# Designing a minibinder for the cyclin-dependent kinases regulatory subunit

The target is the cyclin-dependent kinases regulatory subunit from Opisthokonta, a small partner of the kinases that drive the cell cycle.

Target sequence: MPAAEDRRRAVEKYQQDIWYSARYSDDEFEYRHVILPKALVKYLPKDRLAEEDEWRSLGVQQSPGWWHYERHAPEPHIMLFKRAKDKNGN

The site is a patch of β-strands and neighbouring loops, and the binder is a helical protein of 91 residues.

Starting binder sequence: GEAEVERAFREELASEEALSAILVMIEQMVKRGVLKEREAMRTAARVLKGHGPWRIVDMLEEHAKEYGYDAELFGRVFKILRREVKRELPQ

A model of the two together, with the target as the first chain:
Amino acid sequence: MPAAEDRRRAVEKYQQDIWYSARYSDDEFEYRHVILPKALVKYLPKDRLAEEDEWRSLGVQQSPGWWHYERHAPEPHIMLFKRAKDKNGN
Amino acid sequence: GEAEVERAFREELASEEALSAILVMIEQMVKRGVLKEREAMRTAARVLKGHGPWRIVDMLEEHAKEYGYDAELFGRVFKILRREVKRELPQ
Repeated sequence: MPAAEDRRRAVEKYQQDIWYSARYSDDEFEYRHVILPKALVKYLPKDRLAEEDEWRSLGVQQSPGWWHYERHAPEPHIMLFKRAKDKNGN
Repeated sequence: GEAEVERAFREELASEEALSAILVMIEQMVKRGVLKEREAMRTAARVLKGHGPWRIVDMLEEHAKEYGYDAELFGRVFKILRREVKRELPQ
């Protein structure tokens, strides 16, 4: 009970400090990484990728289709996202 | 692509976020085959030319070591980057 409330308060406090990288792409996918404030890192799943509802609950705001595809081991507060490109290259 | 690399290096702020963003972008673009290491580092060297490039290269390398970034990949990356930086400096 207190843990869920603590997370909600932390997200409210630190959500504006979430840093979103520019996008980069290859032929099939568009990529972005998102840097969480260190205060939010403890709410990331340990030893697995975050599901969409999980990273949205941490305050990450991005359009549908992005998925967390890699944990960035050197700095685990950095989440690596990718999304399939549509027919217009978006 | 090269435009994203160029933009990242032009925004070479001393903040840890900026250093991390540059290293992550290089790593992912190289792993995905989006960016060839030599061309990326040549572009970076041109951008850094007027901004004290050795200091910034040292900061990136120190950050990569401190956080345990892939030593083999970034050892190559920084060797290439330093070579390209030297080529861009006046003789």

The target's strands contribute Y31, H33, I35, Y69, E70, I78 and L80, while its loops contribute W19, S21 through D26, H72, P74 and E75. The starting binder lays helix 2 across this surface, with helix 4 and the following loop beside target E75.

All structures and binding effects described here, however plausible, are computed predictions rather than measurements. Each trial makes one or more swaps in the binder and is compared with the baseline, the best design so far.

Trial 1. How does Y69L change affinity for the target? Prediction: It probably lowers it. Binder Y69, in the loop after helix 4, hydrogen-bonds to target H72 and E75 and rests against both, as well as P74. With leucine, the binder has no reliably modelled placement. Leucine lacks both the ring and the hydroxyl, so hydrophobic character alone seems insufficient here. The starting design remains the baseline.

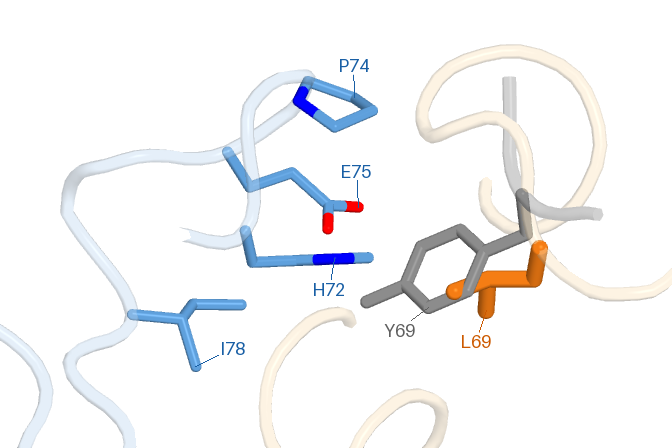
Y69L, with the old side chain in gray, the new one in orange, and target H72, P74, E75 and I78 in blue. Only one of the repeated predictions is pictured each time, with dashes for its possible hydrogen bonds; a bond that most other predictions lack is treated as absent in the text.

Trial 2. Is H63E expected to increase the binder's affinity? Prediction: No; a decrease is expected. Binder H63, on helix 4, forms a hydrogen bond with target E75. The variant's position on the target is uncertain, but a likely problem is that glutamate replaces a hydrogen-bond donor with a negative charge that repels E75. The swap is dropped.

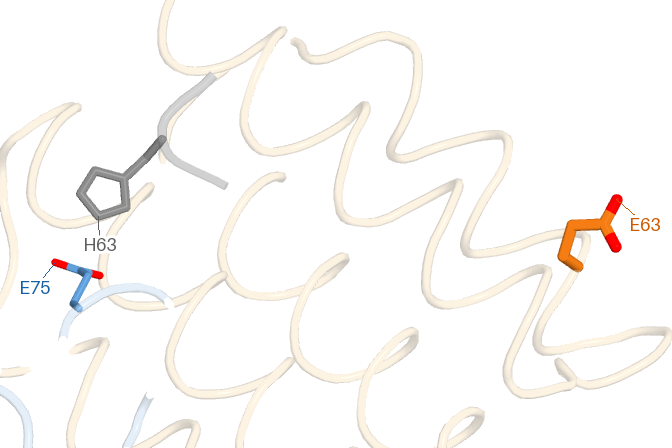
H63E beside target E75, with the variant superimposed on the earlier design's pose.

Trial 3. What is the binding consequence of S20H? Prediction: Reduced binding. Binder S20, on helix 2, offers target E75 another hydrogen bond. Histidine can also donate such bonds, but its ring may be too bulky for a spot that suits a small hydroxyl. No dependable arrangement of the complex emerges to check this, and S20 stays.

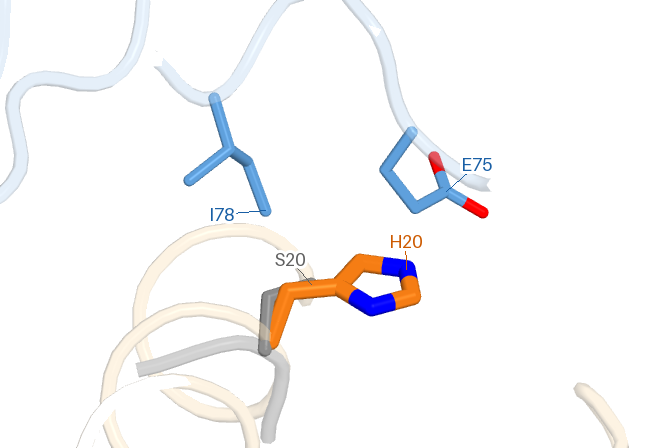
S20H with target E75 and I78.

Trial 4. Does Y69F hurt binding? Prediction: Yes, it hurts. Phenylalanine preserves the ring at this binder loop position but removes the hydroxyl that can bond to target H72 and E75, and the binder no longer settles convincingly on the target. Together with trial 1, this suggests that the hydroxyl matters. The baseline is unchanged.

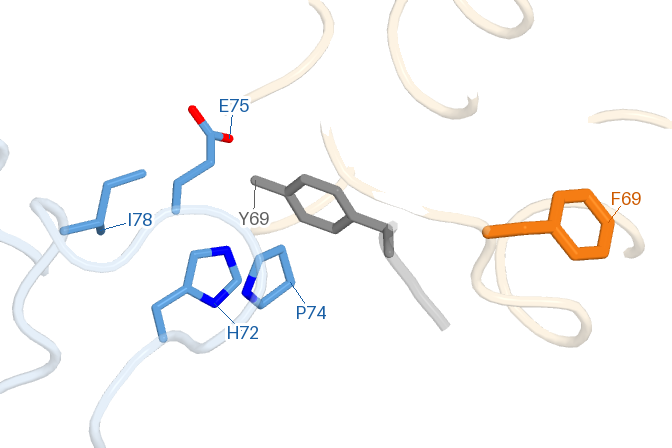
Y69F overlaid on the earlier design's pose, with target H72, P74, E75 and I78.

Trial 5. How does Y67H change affinity for the target? Prediction: It probably raises it. On helix 4, histidine leans against target E75 just as tyrosine does. Elsewhere, binder R32 loses its salt bridge to target E70, and binder V34 loses touch with target S25. These contacts do not explain the gain. Y67H joins the baseline.

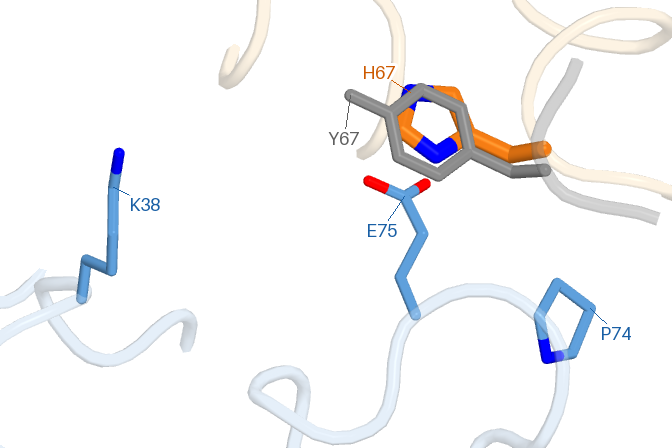
Y67H with target K38, P74 and E75.

Trial 6. Is A21S expected to increase affinity? Prediction: Yes, a large increase is expected. Binder A21, on helix 2, sits against target W19 and H33. Serine keeps the H33 contact and adds a hydrogen bond to it, while binder A18 takes up contact with W19. The gain plausibly comes from giving the target histidine a polar partner with very little added bulk. A21S is carried forward.

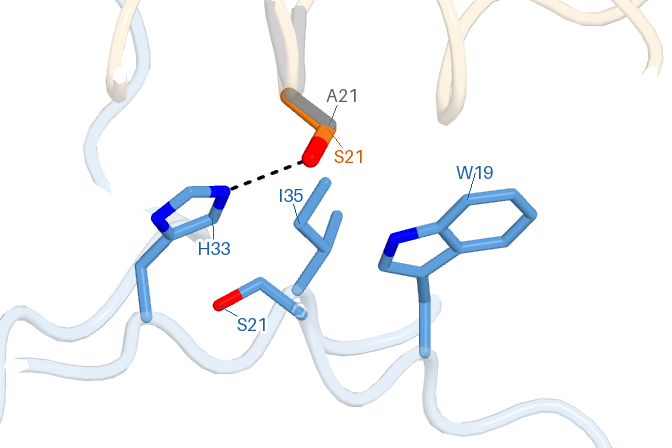
A21S with target W19, S21, H33 and I35.

Trial 7. What is the binding consequence of E17H/V34I/H67Y? Prediction: Enhanced binding. In the loop before helix 2, binder H17 touches target W19 and I35, as glutamate does. In the loop after that helix, V34 touches only target D26, whereas the larger isoleucine also reaches S25 and Y31. Restoring binder Y67 adds target P74 to its E75 contact. Helix 1 engages too: binder E4 hydrogen-bonds to target S25, and binder E11 and E12 meet target A22 and S21, respectively, although binder A18 leaves W19. No single swap can take the credit, and all three enter the baseline.

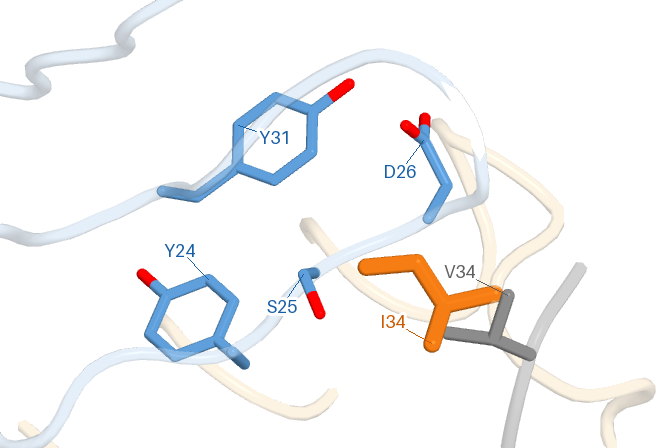
V34I with target Y24, S25, D26 and Y31.

Trial 8. Does S20Y hurt binding? Prediction: Yes, it weakens it. The serine's hydrogen bond to target E75 disappears, and tyrosine finds no lasting partner. Binder M25 and Q28 gain contacts with target H33 and Y24, but binder E11 and E12 lose their hold on target S21 and A22. As with histidine, a ring seems too large for this helix 2 position. The baseline keeps S20.

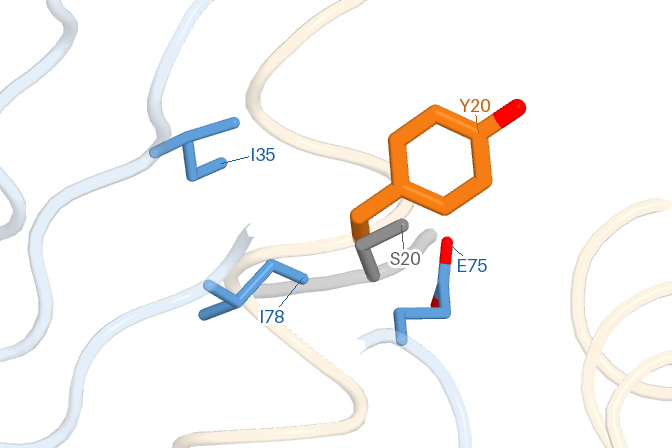
S20Y with target I35, E75 and I78.

Trial 9. How does S20N/R32Y/Y69K change affinity? Prediction: It probably lowers it sharply. In the baseline, binder S20 and Y69 both bond to target E75, while binder R32, on helix 2, lies against target Y31 and Y69 and forms a salt bridge with E70. The variant cannot be placed with confidence. Losing two hydroxyls near E75 and a positive charge near E70 could each contribute, but their effects cannot be separated. None of the swaps is kept.

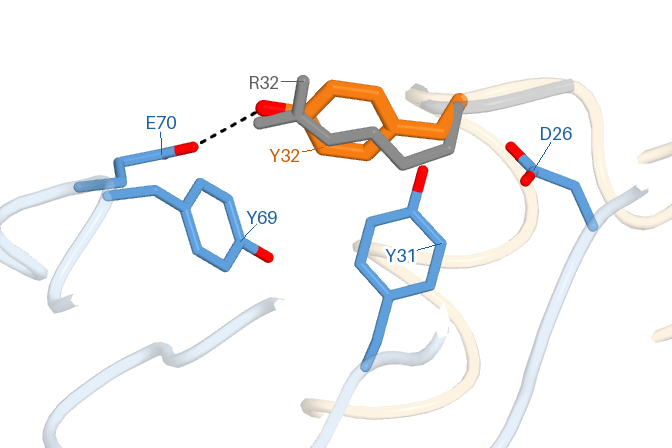
R32Y with target D26, Y31, Y69 and E70.

Trial 10. Is E4K/E12R/S15R expected to increase affinity? Prediction: No; a large decrease is expected. On helix 1, binder E4 hydrogen-bonds to target S25, and binder E12 touches target W19 and S21 and bonds to the backbone of A22. Binder S15, in the next loop, also touches W19. None of the replacements holds a stable contact, and binder E11 parts from target A22. As a group, these long, positive side chains appear to be poor substitutes for the original hydrogen-bond acceptors and small serine. The baseline stands.

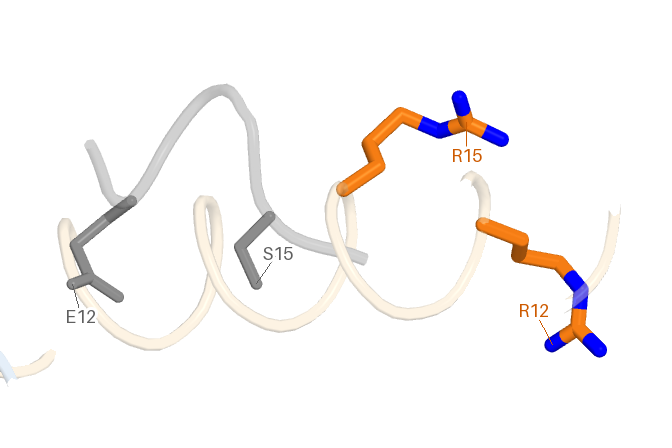
E12R and S15R, with the old binder superimposed on the new pose and no target residue near enough to draw.

Trial 11. What is the binding consequence of Y69N? Prediction: Greatly reduced binding. Asparagine in this binder loop maintains none of tyrosine's contacts with target H72, P74 and E75. Binder M25 and Q28 pick up some packing, but binder E4 loses its bond to target S25. Although asparagine can form hydrogen bonds, it is probably too short to reach these partners, and it has no ring to lay against them. The binder keeps Y69.

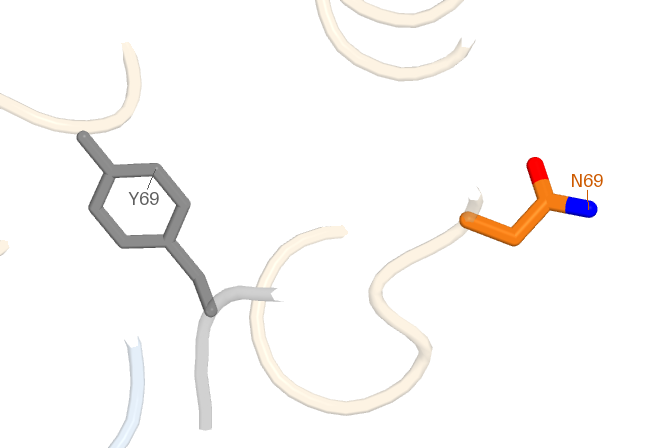
Y69N, with the old binder overlaid on the new pose and no target residue within drawing range.

Trial 12. Does E4D/S21A/E27Q hurt binding? Prediction: Yes, it does. The shorter aspartate on helix 1 loses the bond to target S25. On helix 2, alanine retains target W19 but gives up both the packing and the hydrogen bond with H33. Binder E27 only grazes target H72, and glutamine similarly skims E70 and H72. Binder E12 trades its contacts with target S21 and A22 for a bond to H33. The result agrees with trial 6, though S21A cannot be assigned the whole loss. All three swaps are set aside.

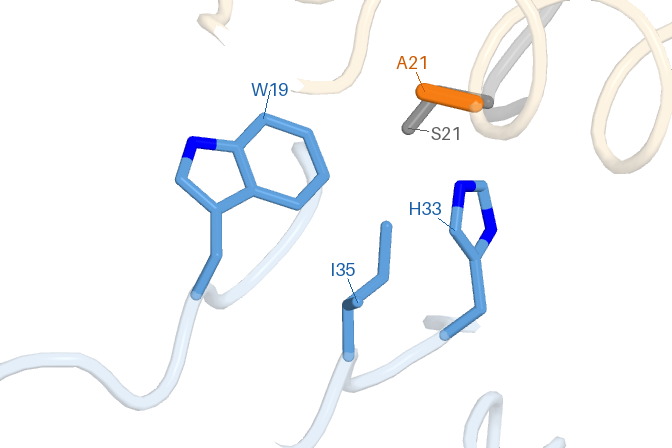
S21A with target W19, H33 and I35.

Trial 13. How does I34L change affinity? Prediction: It probably lowers it. Leucine at this binder loop position still meets target S25 and D26 but misses Y31. The two side chains are the same size, so shape is the likely cause: isoleucine branches nearer the backbone and seems to fit better against the target's ring. I34 stays.

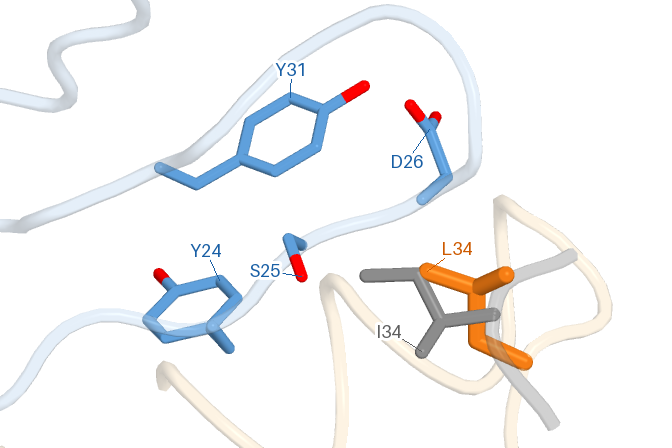
I34L with target Y24, S25, D26 and Y31.

Trial 14. Is M29V expected to increase affinity? Prediction: Yes, an increase is expected. Binder M29, on helix 2, presses against target Y24, which the shorter valine only brushes. A close approach between two positive residues, binder R32 and target K82, also disappears. Relief of that repulsion might help, but it also occurs in several variants that fare worse, so the contacts offer no firm explanation. M29V enters the baseline.

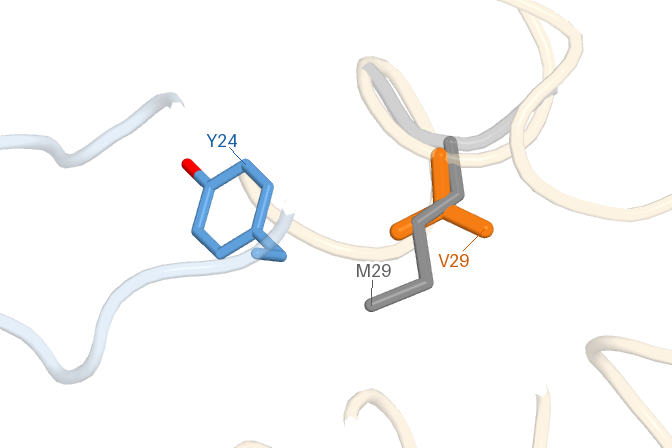
M29V with target Y24.

Trial 15. What is the binding consequence of E4K/S15N/V24K? Prediction: Greatly reduced binding. Binder V24, on helix 2, nestles among target H33, H72 and I78. Lysine there loses H33 and reaches L80, bringing a charge into a largely nonpolar patch. Binder K4 gives up glutamate's contacts with target Y24 and S25, while binder N15 still touches target W19. Despite a few new contacts elsewhere, binder H17 and S21 leave W19, and binder I34 leaves target Y31. Either lysine could be costly, but no swap is isolated. The baseline is retained.

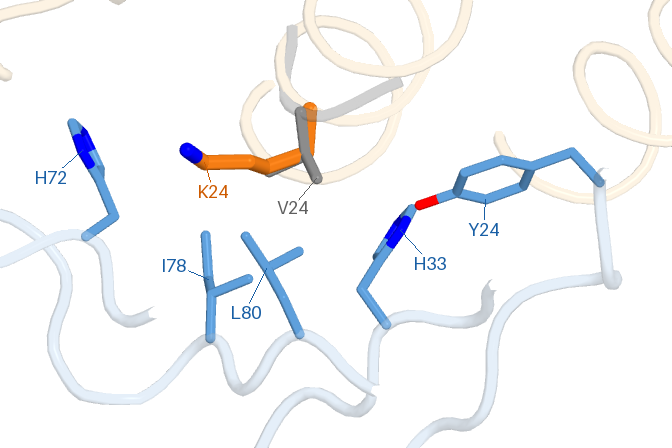
V24K with target Y24, H33, H72, I78 and L80.

Trial 16. Does V24E hurt binding? Prediction: Yes, it hurts badly. Glutamate keeps valine's contacts with target H33 and H72, trades I78 for L80, and even hydrogen-bonds to H72. Meanwhile, binder I34 loses target Y24, and binder Y67 loses target P74. The new bond probably cannot repay the cost of stripping water from a charged group, a reading that also fits the lysine in trial 15. V24 stays.

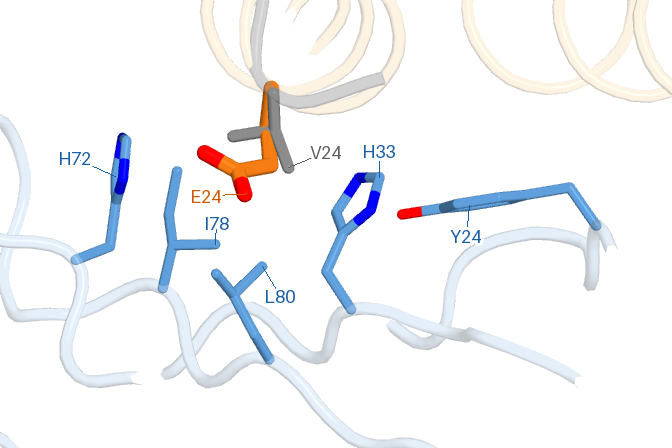
V24E with target Y24, H33, H72, I78 and L80.

The best design overall is the baseline from trial 14. It differs from the start by E17H/A21S/M29V/V34I and is predicted to bind far better, with a confidently modelled interface.

Final binder sequence: GEAEVERAFREELASEHALSSILVMIEQVVKRGILKEREAMRTAARVLKGHGPWRIVDMLEEHAKEYGYDAELFGRVFKILRREVKRELPQ

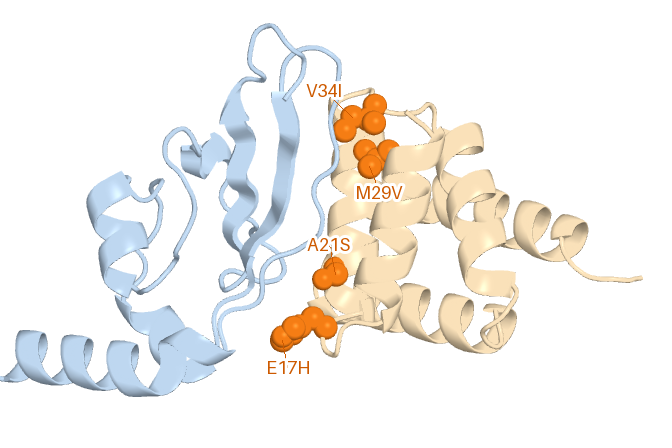
The whole final complex, with the target in pale blue, the binder in pale orange and the side chains that differ from the start as orange spheres.

What does this target want from a binder? The predictions favor hydrogen-bond donors around target E75: a small serine at binder position 20, histidine at 63, and tyrosine at 69, whose ring and hydroxyl also engage the surrounding target loop. Along binder helix 2, they favor serine at 21 to bond with target H33 and a compact, nonpolar valine at 24. The best design also pairs binder K31 and R32 with target E70, and binder Q28 with target Y69, although no trial isolates these contacts.

Elsewhere on the binder, the predictions prefer isoleucine to leucine at 34 and valine to methionine at 29, while both histidine and tyrosine appear at 67 in improved designs. Support for binder E4, E12, S15 and H17 comes only from combined swaps. The predictions argue against rings at binder position 20, a charge at 24, an acid at 63, any tested replacement of the tyrosine at 69, and a cluster of positive side chains on helix 1 and its adjoining loop.